Interviewer: The target is an acyl-CoA thioester hydrolase from the Terrabacteria group, possibly just one domain of it, and the binder is an 88-residue minibinder.

Target sequence: MFETIIHPRVSETDAVGHINNTVVPVWFEAGRRDFFAIFGPPEDFSQWRMIVAGFTVNFEHELTYPAPVTVRTWVERVGNSSLTLHEELHQHGTRCATGRTTYVNVNPATKRSEPLSDAVRLELARHQFDGDHAQHESTAHP

Starting binder: HVTLYNVDLDDDLYDLLEIFAEIFEQVDYFDEDPDSEFYIYLSALEDDLAAYGWSLDVERRYDENGRPQIYIYIIRDGERYLVMVLSD

The predicted pose of the binder on its target:
């Protein structure tokens, strides 16, 4: 599981002091930094392979300023050339939003999907969503 | 519009099909450019199905009113199952 702490900004609030719902996908993306690192450094975007095919967001509770928000990211599914992330926002110990994001591994030169490498598969398995969620660590490898 | 058919499949395979049905709802699946988002995601579905021992078959058809449709089948052991229809 990946975990990121977000400190909300005043500019992210609406007129009634709640976090604008349009911010939520941005915060989910902030929680993917260490996930993206599995595929290599992001400095050379010509080598970027992870293409967002789609995502959904469910808003369950209001998010507020200024309390910190915890972004939690798990690997829900690993296909041959695609994967799906399960994503959660927590504030005050309450799950406030959930997300589901699907990535396709695309070769940028050929524009075709390609199988995920074995090395990537091993690293993704460390962050697996086990259905009971709220586990703080993946199963340790010997 | 994507119609997803309930084939008696294991839960992981049905979930895969449901994910891609939602993805196809958001793209121009009648775009015939081989570099289009539709063909990129169709290729990803094909690759993912192969991991379960299934192959993919796609047919372009027209309905009674001449509207284009795309029929997506999965195949194993010589048996072909309709799983999606993409239509206007």
């Amino acid at each position: 599981m990946f975990e990121t702490i977000i400190h909300p900004r005043v500019s992210e609030t609406d007129a009634v002091g709640h976090i604008n719902n349009t911010v939520v996908p941005v915060w989910f993306e902030a929680g993917r930094r260490d996930f993206f690192a599995i595929f290599g450094p992001p400095e050379d975007f010509s080598q970027w392979r992870m293409i967002v095919a789609g995502f959904t967001v469910n808003f369950e509770h209001e998010l507020t300023y200024p309390a910190p928000v915890t972004v939690r990211t798990w690997v829900e599914r690993v296909g041959n050339s695609s994967l799906t992330l399960h994503e959660e926002l927590h504030q005050h110990g309450t799950r406030c939003a959930t997300g589901r994001t699907t990535y396709v591994n695309v070769n940028p030169a050929t524009k075709r999907s390609e199988p995920l490498s074995d090395a990537v598969r091993l690293e993704l398995a460390r962050h697996q969503f086990d259905g009971d969620h709220a586990q703080h660590e993946s199963t340790a490898h010997p | 519009h994507v119609t997803l058919y309930n084939v008696d499949l294991d839960d992981d395979l049905y979930d895969l099909l449901e994910i891609f049905a939602e993805i196809f709802e958001q793209v121009d699946y009648f775009d015939e450019d081989p570099d289009s988002e539709f063909y990129i995601y169709l290729s990803a579905l094909e690759d993912d199905l192969a991991a379960y021992g299934w192959s993919l078959d796609v047919e372009r058809r027209y309905d009674e009113n001449g509207r284009p449709q795309i029929y997506i089948y999965i195949i194993r052991d010589g048996e072909r199952y309709l799983v999606m229809v993409l239509s206007d």

Where do they meet?

Designer: Two binder helices lie against target strands carrying A53, R77, T102 and V104, and against the target loops around N80 and S113. All structures and binding changes here come from computer prediction, with nothing measured experimentally.

Interviewer: Each step edits the best design so far, the parent. What happens with E37R+Y41F?

Designer: Binder E37 has no steady contact, while Y41 hydrogen-bonds to the target's V52 backbone and rests on A53 and V104. Predicted binding is about the same, so the parent stays. R37 now bonds to that backbone, and F41 touches target I51, A53 and V104. The arginine may compensate for the lost hydroxyl.

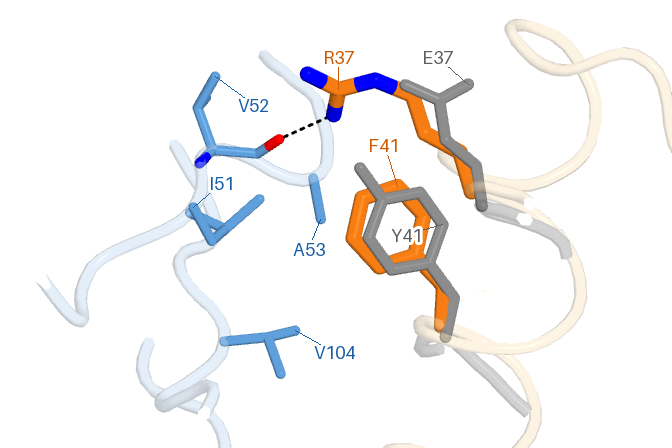
E37R+Y41F beside target I51, V52, A53 and V104, with old side chains gray, new ones orange and target residues blue. Each close-up shows one of several predicted models, with close polar atoms joined by dashes; some don't hold up in repeat predictions, and the text doesn't count them.

Interviewer: And I19Q+A44Q?

Designer: I19, in the first helix, lies against target R77, R100 and T102. A44, in the second, touches target V104, and its backbone bonds to S113. The modelled interface deteriorates sharply. No reliable pose emerges, so neither glutamine can be singled out.

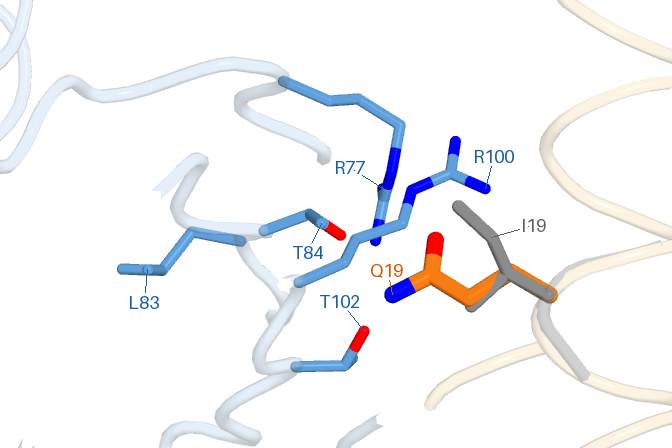
I19Q overlaid on the parent's pose, near target R77, R100 and T102.

Interviewer: What about E22Q+D48V?

Designer: E22 only grazes target T56. D48 forms a salt bridge with target R77 and hydrogen-bonds to the backbone of N80, S81 and S82, plus the S82 side chain. Predicted binding is far weaker, with no dependable placement. Valine's side chain cannot accept hydrogen bonds, which is a plausible cause.

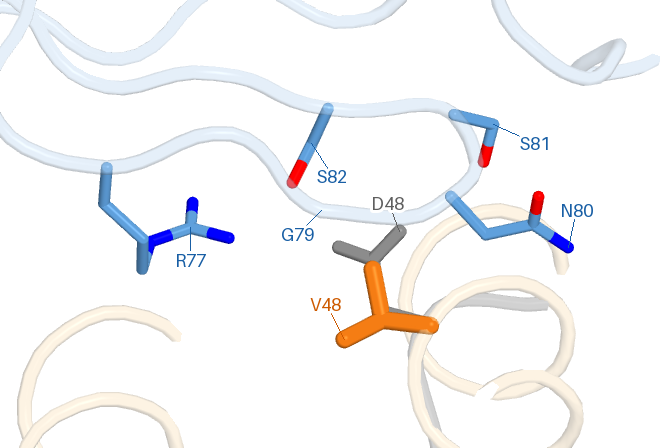
D48V overlaid on the parent's pose, beside target R77 and G79 through S82.

Interviewer: How does D15T+D48N fare?

Designer: D15 has no lasting contact, and D48 holds that same target loop. The modelled interface deteriorates greatly, leaving the pose uncertain. Backbone NH groups suit a negative carboxylate, so asparagine may be a poor substitute despite its similar size, though D15T could contribute.

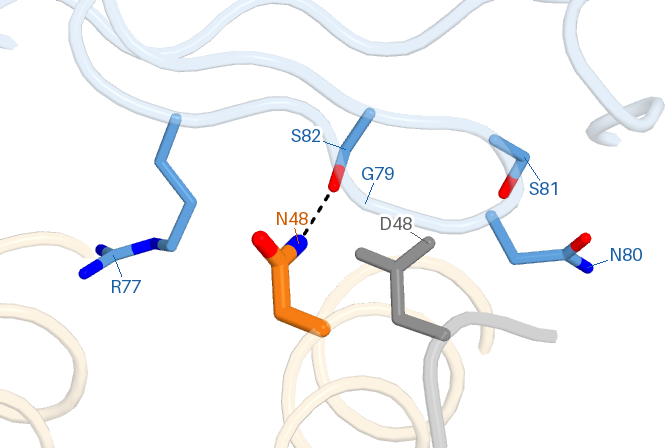
D48N with target R77, N80, S81 and S82.

Interviewer: What does I19V+A44M do?

Designer: It shortens the isoleucine beside target T102 and lengthens the alanine facing target V104. Predicted binding is much weaker, and the binder has no trustworthy position. Crowding at 44 or lost packing at 19 could be responsible.

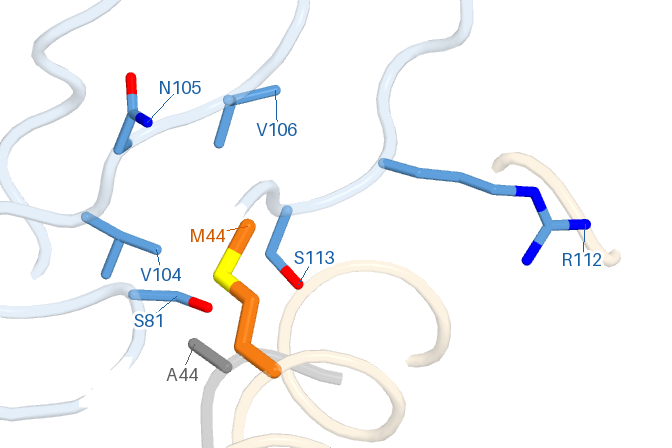
A44M among target S81, V104, V106 and S113.

Interviewer: And I19S+A51S?

Designer: I19 covers target R77, R100 and T102, while binder A51 just brushes target N80. The modelled interface deteriorates severely. Without a credible pose I can only suggest that serine gives up useful nonpolar contact at 19.

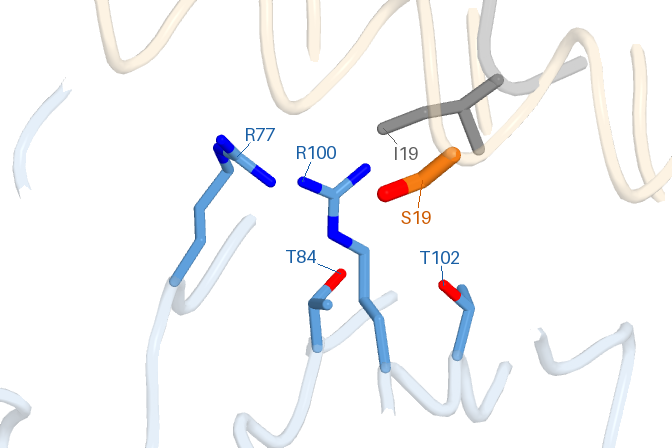
I19S near target R77, T84, R100 and T102.

Interviewer: What comes of Y41F+A44Y?

Designer: Both old residues touch target V104, and Y41 also bonds to the target's V52 backbone. Predicted binding is weaker, with the pose unresolved. Tyrosine may be too bulky at 44, but F41 also lacks the hydroxyl, this time without R37 to compensate.

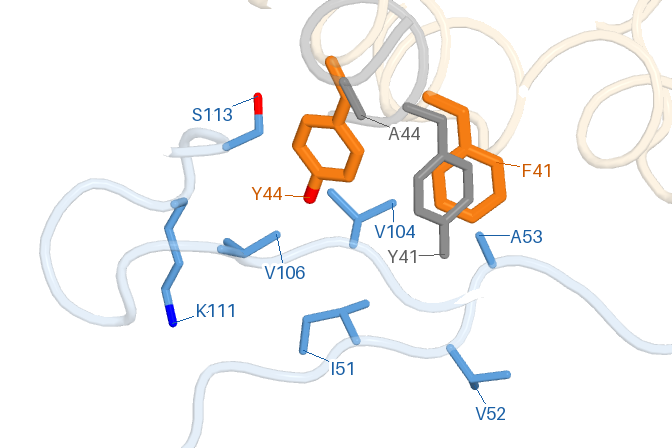
Y41F+A44Y beside target V52, A53, V104 and S113.

Interviewer: How about E37K+Y41I?

Designer: The parent is still the starting design, with E37 unengaged and Y41 contacting target V52, A53 and V104. The modelled interface improves, and this becomes the parent. K37 bonds to the backbone of target V52 and A53, and both new residues touch A53. Lysine seems to take over the polar role, leaving 41 to supply packing.

Elsewhere, binder D12 gains a backbone hydrogen bond to target R77, E22 a salt bridge to target R100, and Q26 contact with target G54. Binder I19 loses contact with target R100 and T102, and D48 loses its salt bridge, so the benefit may involve a broader resettling.

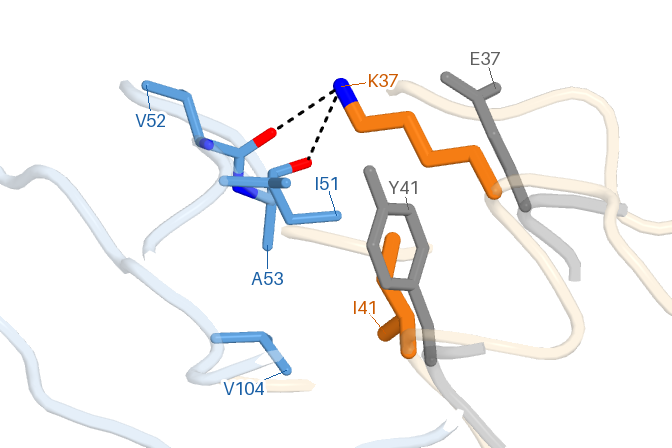
E37K+Y41I with target I51, V52, A53 and V104.

Interviewer: What happens with I41Y+A44E?

Designer: I41 rests on target A53, while A44 still meets target V104 and S113. Predicted binding becomes far weaker, and no convincing pose appears. Tyrosine fits at 41 in the starting design, so I suspect the larger, charged glutamate beside a nonpolar valine, although Y41 might also compete with K37.

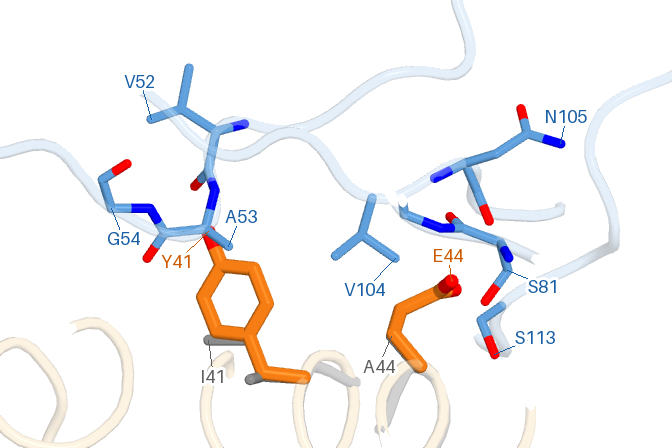
I41Y+A44E overlaid on the parent's pose, near target A53, V104 and S113.

Interviewer: And D10S+I23V?

Designer: D10 sits in a loop without steady target contact, and I23 lies on target A53 and T102. Predicted binding is stronger, so both edits carry forward. V23 keeps the same partners, S10 remains unengaged, and binder F20 now reaches target S82. A smaller side chain might let the helix settle better, but the contacts don't clearly explain the gain.

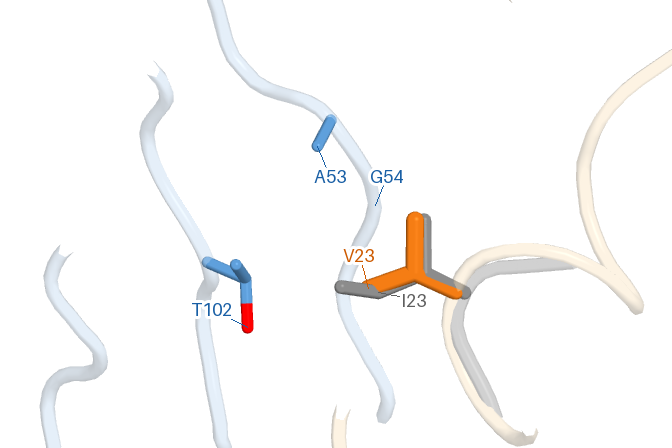
I23V against target A53, G54 and T102.

Interviewer: What about I40Q+D47N?

Designer: I40 only skims target I51, V104, V106, K111 and S113. D47 hydrogen-bonds to target S81 and S113. The modelled interface improves, giving a new parent. Q40 settles against target V106 and K111, while N47 keeps the S81 bond and bonds to the S113 backbone. Binder I19 loses a contact with target T84. Neutral amides, which both donate and accept hydrogen bonds, may suit this loop surface, though either edit could account for the gain.

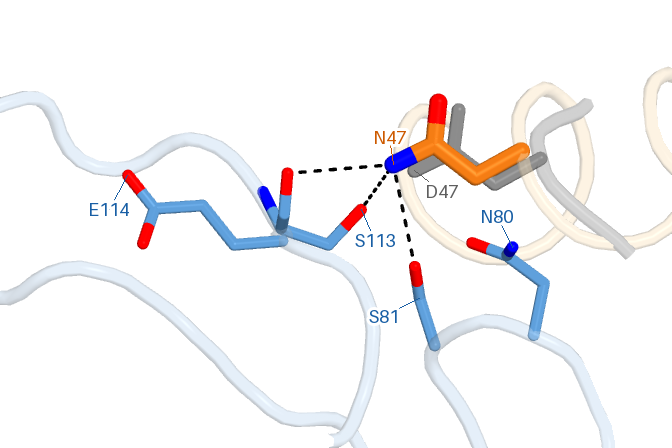
D47N beside target N80, S81, S113 and E114.

Interviewer: How does A44L+D48N turn out?

Designer: A44 touches target V104, and D48 nestles against target G79 through S82. Predicted binding is much weaker, with no reliable pose. Crowding and the loss of the carboxylate are both plausible. This parent has no D48 salt bridge, so any cost there would more likely involve the loop's hydrogen bonds.

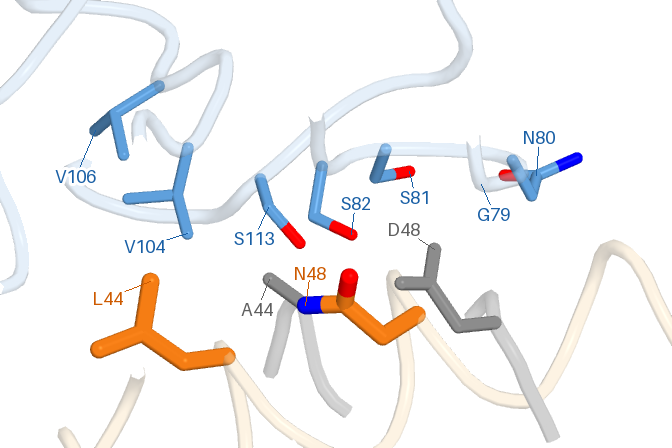
A44L+D48N overlaid on the parent's pose, with target G79 through S82 and V104.

Interviewer: And Q26L+N47Q?

Designer: Q26 touches target G54 and bonds to the F55 backbone, while N47 bridges target S81 and S113. The modelled interface deteriorates drastically, and the placement is uncertain. Leucine cannot make the strand hydrogen bond, and glutamine may be too long for the bridge. Either could matter.

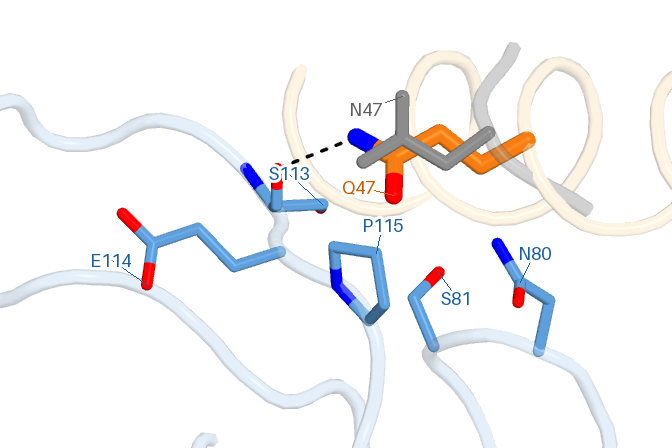
N47Q near target N80, S81, S113 and E114.

Interviewer: What does E18S+S43Q do?

Designer: E18 has no regular partner, and S43 hydrogen-bonds to both the backbone and side chain of target S113. Predicted binding is essentially unchanged, and the parent stays. S18 is also unengaged, while Q43 keeps the backbone bond and leans on S113. Binder Q40 and A44 gain contacts as K37 and N47 lose some, perhaps an even trade.

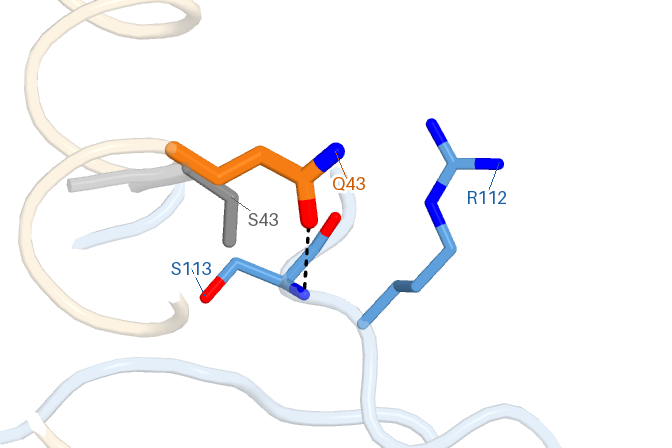
S43Q beside target R112 and S113.

Interviewer: How about I19S+P68A?

Designer: In this parent I19 again lies against target R77, R100 and T102. P68, in a binder strand, has no steady contact. The modelled interface deteriorates. S19 hydrogen-bonds to target R77 and T84, binder D48 regains its salt bridge, and F20 reaches target V104. However, binder D12 loses both its salt bridge and its backbone bond to R77. The new polar contacts apparently don't repay those losses and the missing isoleucine packing, though P68A may contribute.

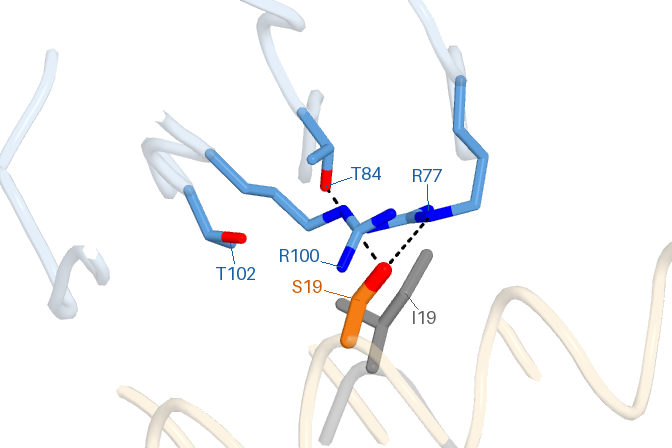
I19S with target R77, T84, R100 and T102.

Interviewer: And S43R+A51L?

Designer: S43 bonds to target S113, and binder A51 lightly touches target N80. Predicted binding comes out weaker. L51 gains packing against target G79 and N80, but R43 lies against target R112. Repulsion between those positive charges is a likely cost, and binder N47 also loses its bond to the S113 backbone.

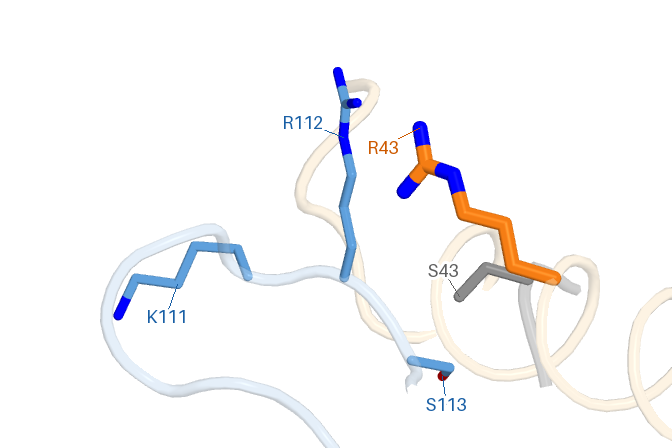
S43R near target K111, R112 and S113.

Interviewer: What happens with D35N+K37Y?

Designer: D35, in a loop, touches target K111. K37 bonds to the target's V52 backbone and lies on A53. The modelled interface deteriorates. N35 still touches K111, and Y37 keeps the V52 bond while resting on target I51 instead of A53. Binder N47 loses its packing against target S81. Removing a negative charge near K111 may hurt, as may the shifted packing, but the contacts don't settle it.

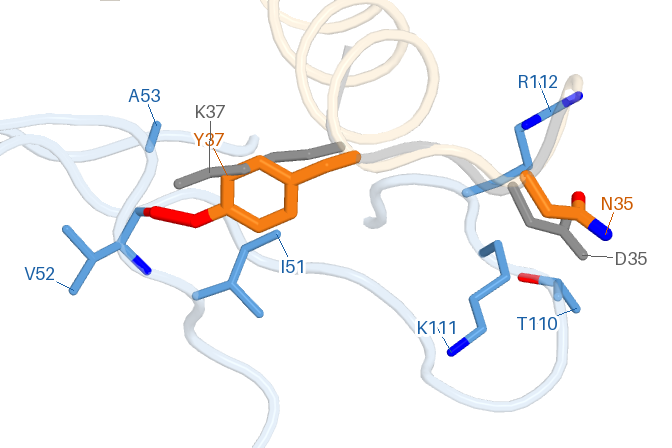
D35N+K37Y with target I51, V52, A53 and K111.

Interviewer: Which design is best overall?

Designer: The one carrying D10S+I23V+E37K+I40Q+Y41I+D47N. Its predicted binding is far stronger than the starting design's, and its interface is modelled with confidence.

Final binder: HVTLYNVDLSDDLYDLLEIFAEVFEQVDYFDEDPDSKFYQILSALENDLAAYGWSLDVERRYDENGRPQIYIYIIRDGERYLVMVLSD

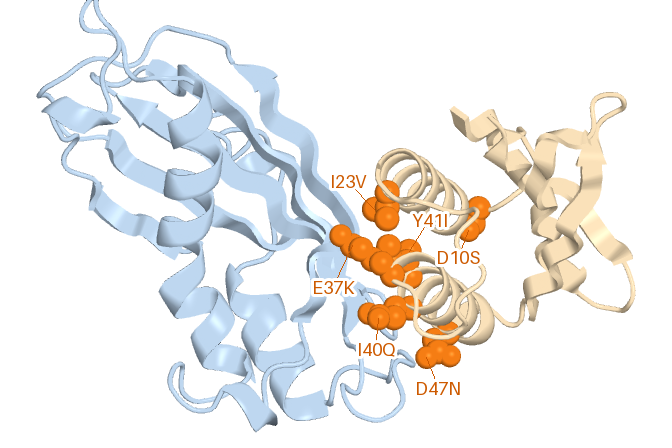
The whole final complex, with the target pale blue, the binder pale orange and side chains that differ from the start as orange spheres.

Interviewer: So what does this target want from a binder?

Designer: The predictions favor compact nonpolar side chains over the target's strands: binder I19 against R77, R100 and T102, V23 and I41 against A53, and little A44 against V104.

Around them, they favor polar groups that reach exposed target backbone. Binder D48 holds N80 through S82, N47 links S81 with S113, K37 reaches V52, and Q26 reaches F55. Serine or glutamine at 43 bonds to target S113, and Q40 lies along target V106 and K111. Acidic binder D12 and E22 pair with target R77 and R100.

They argue against enlarging 44, replacing the aspartate at 48, making 19 smaller or polar, and putting a positive charge beside target R112. Since the edits all come in pairs, these preferences are inferences, best supported at 19, 44 and 48, where different combinations point the same way.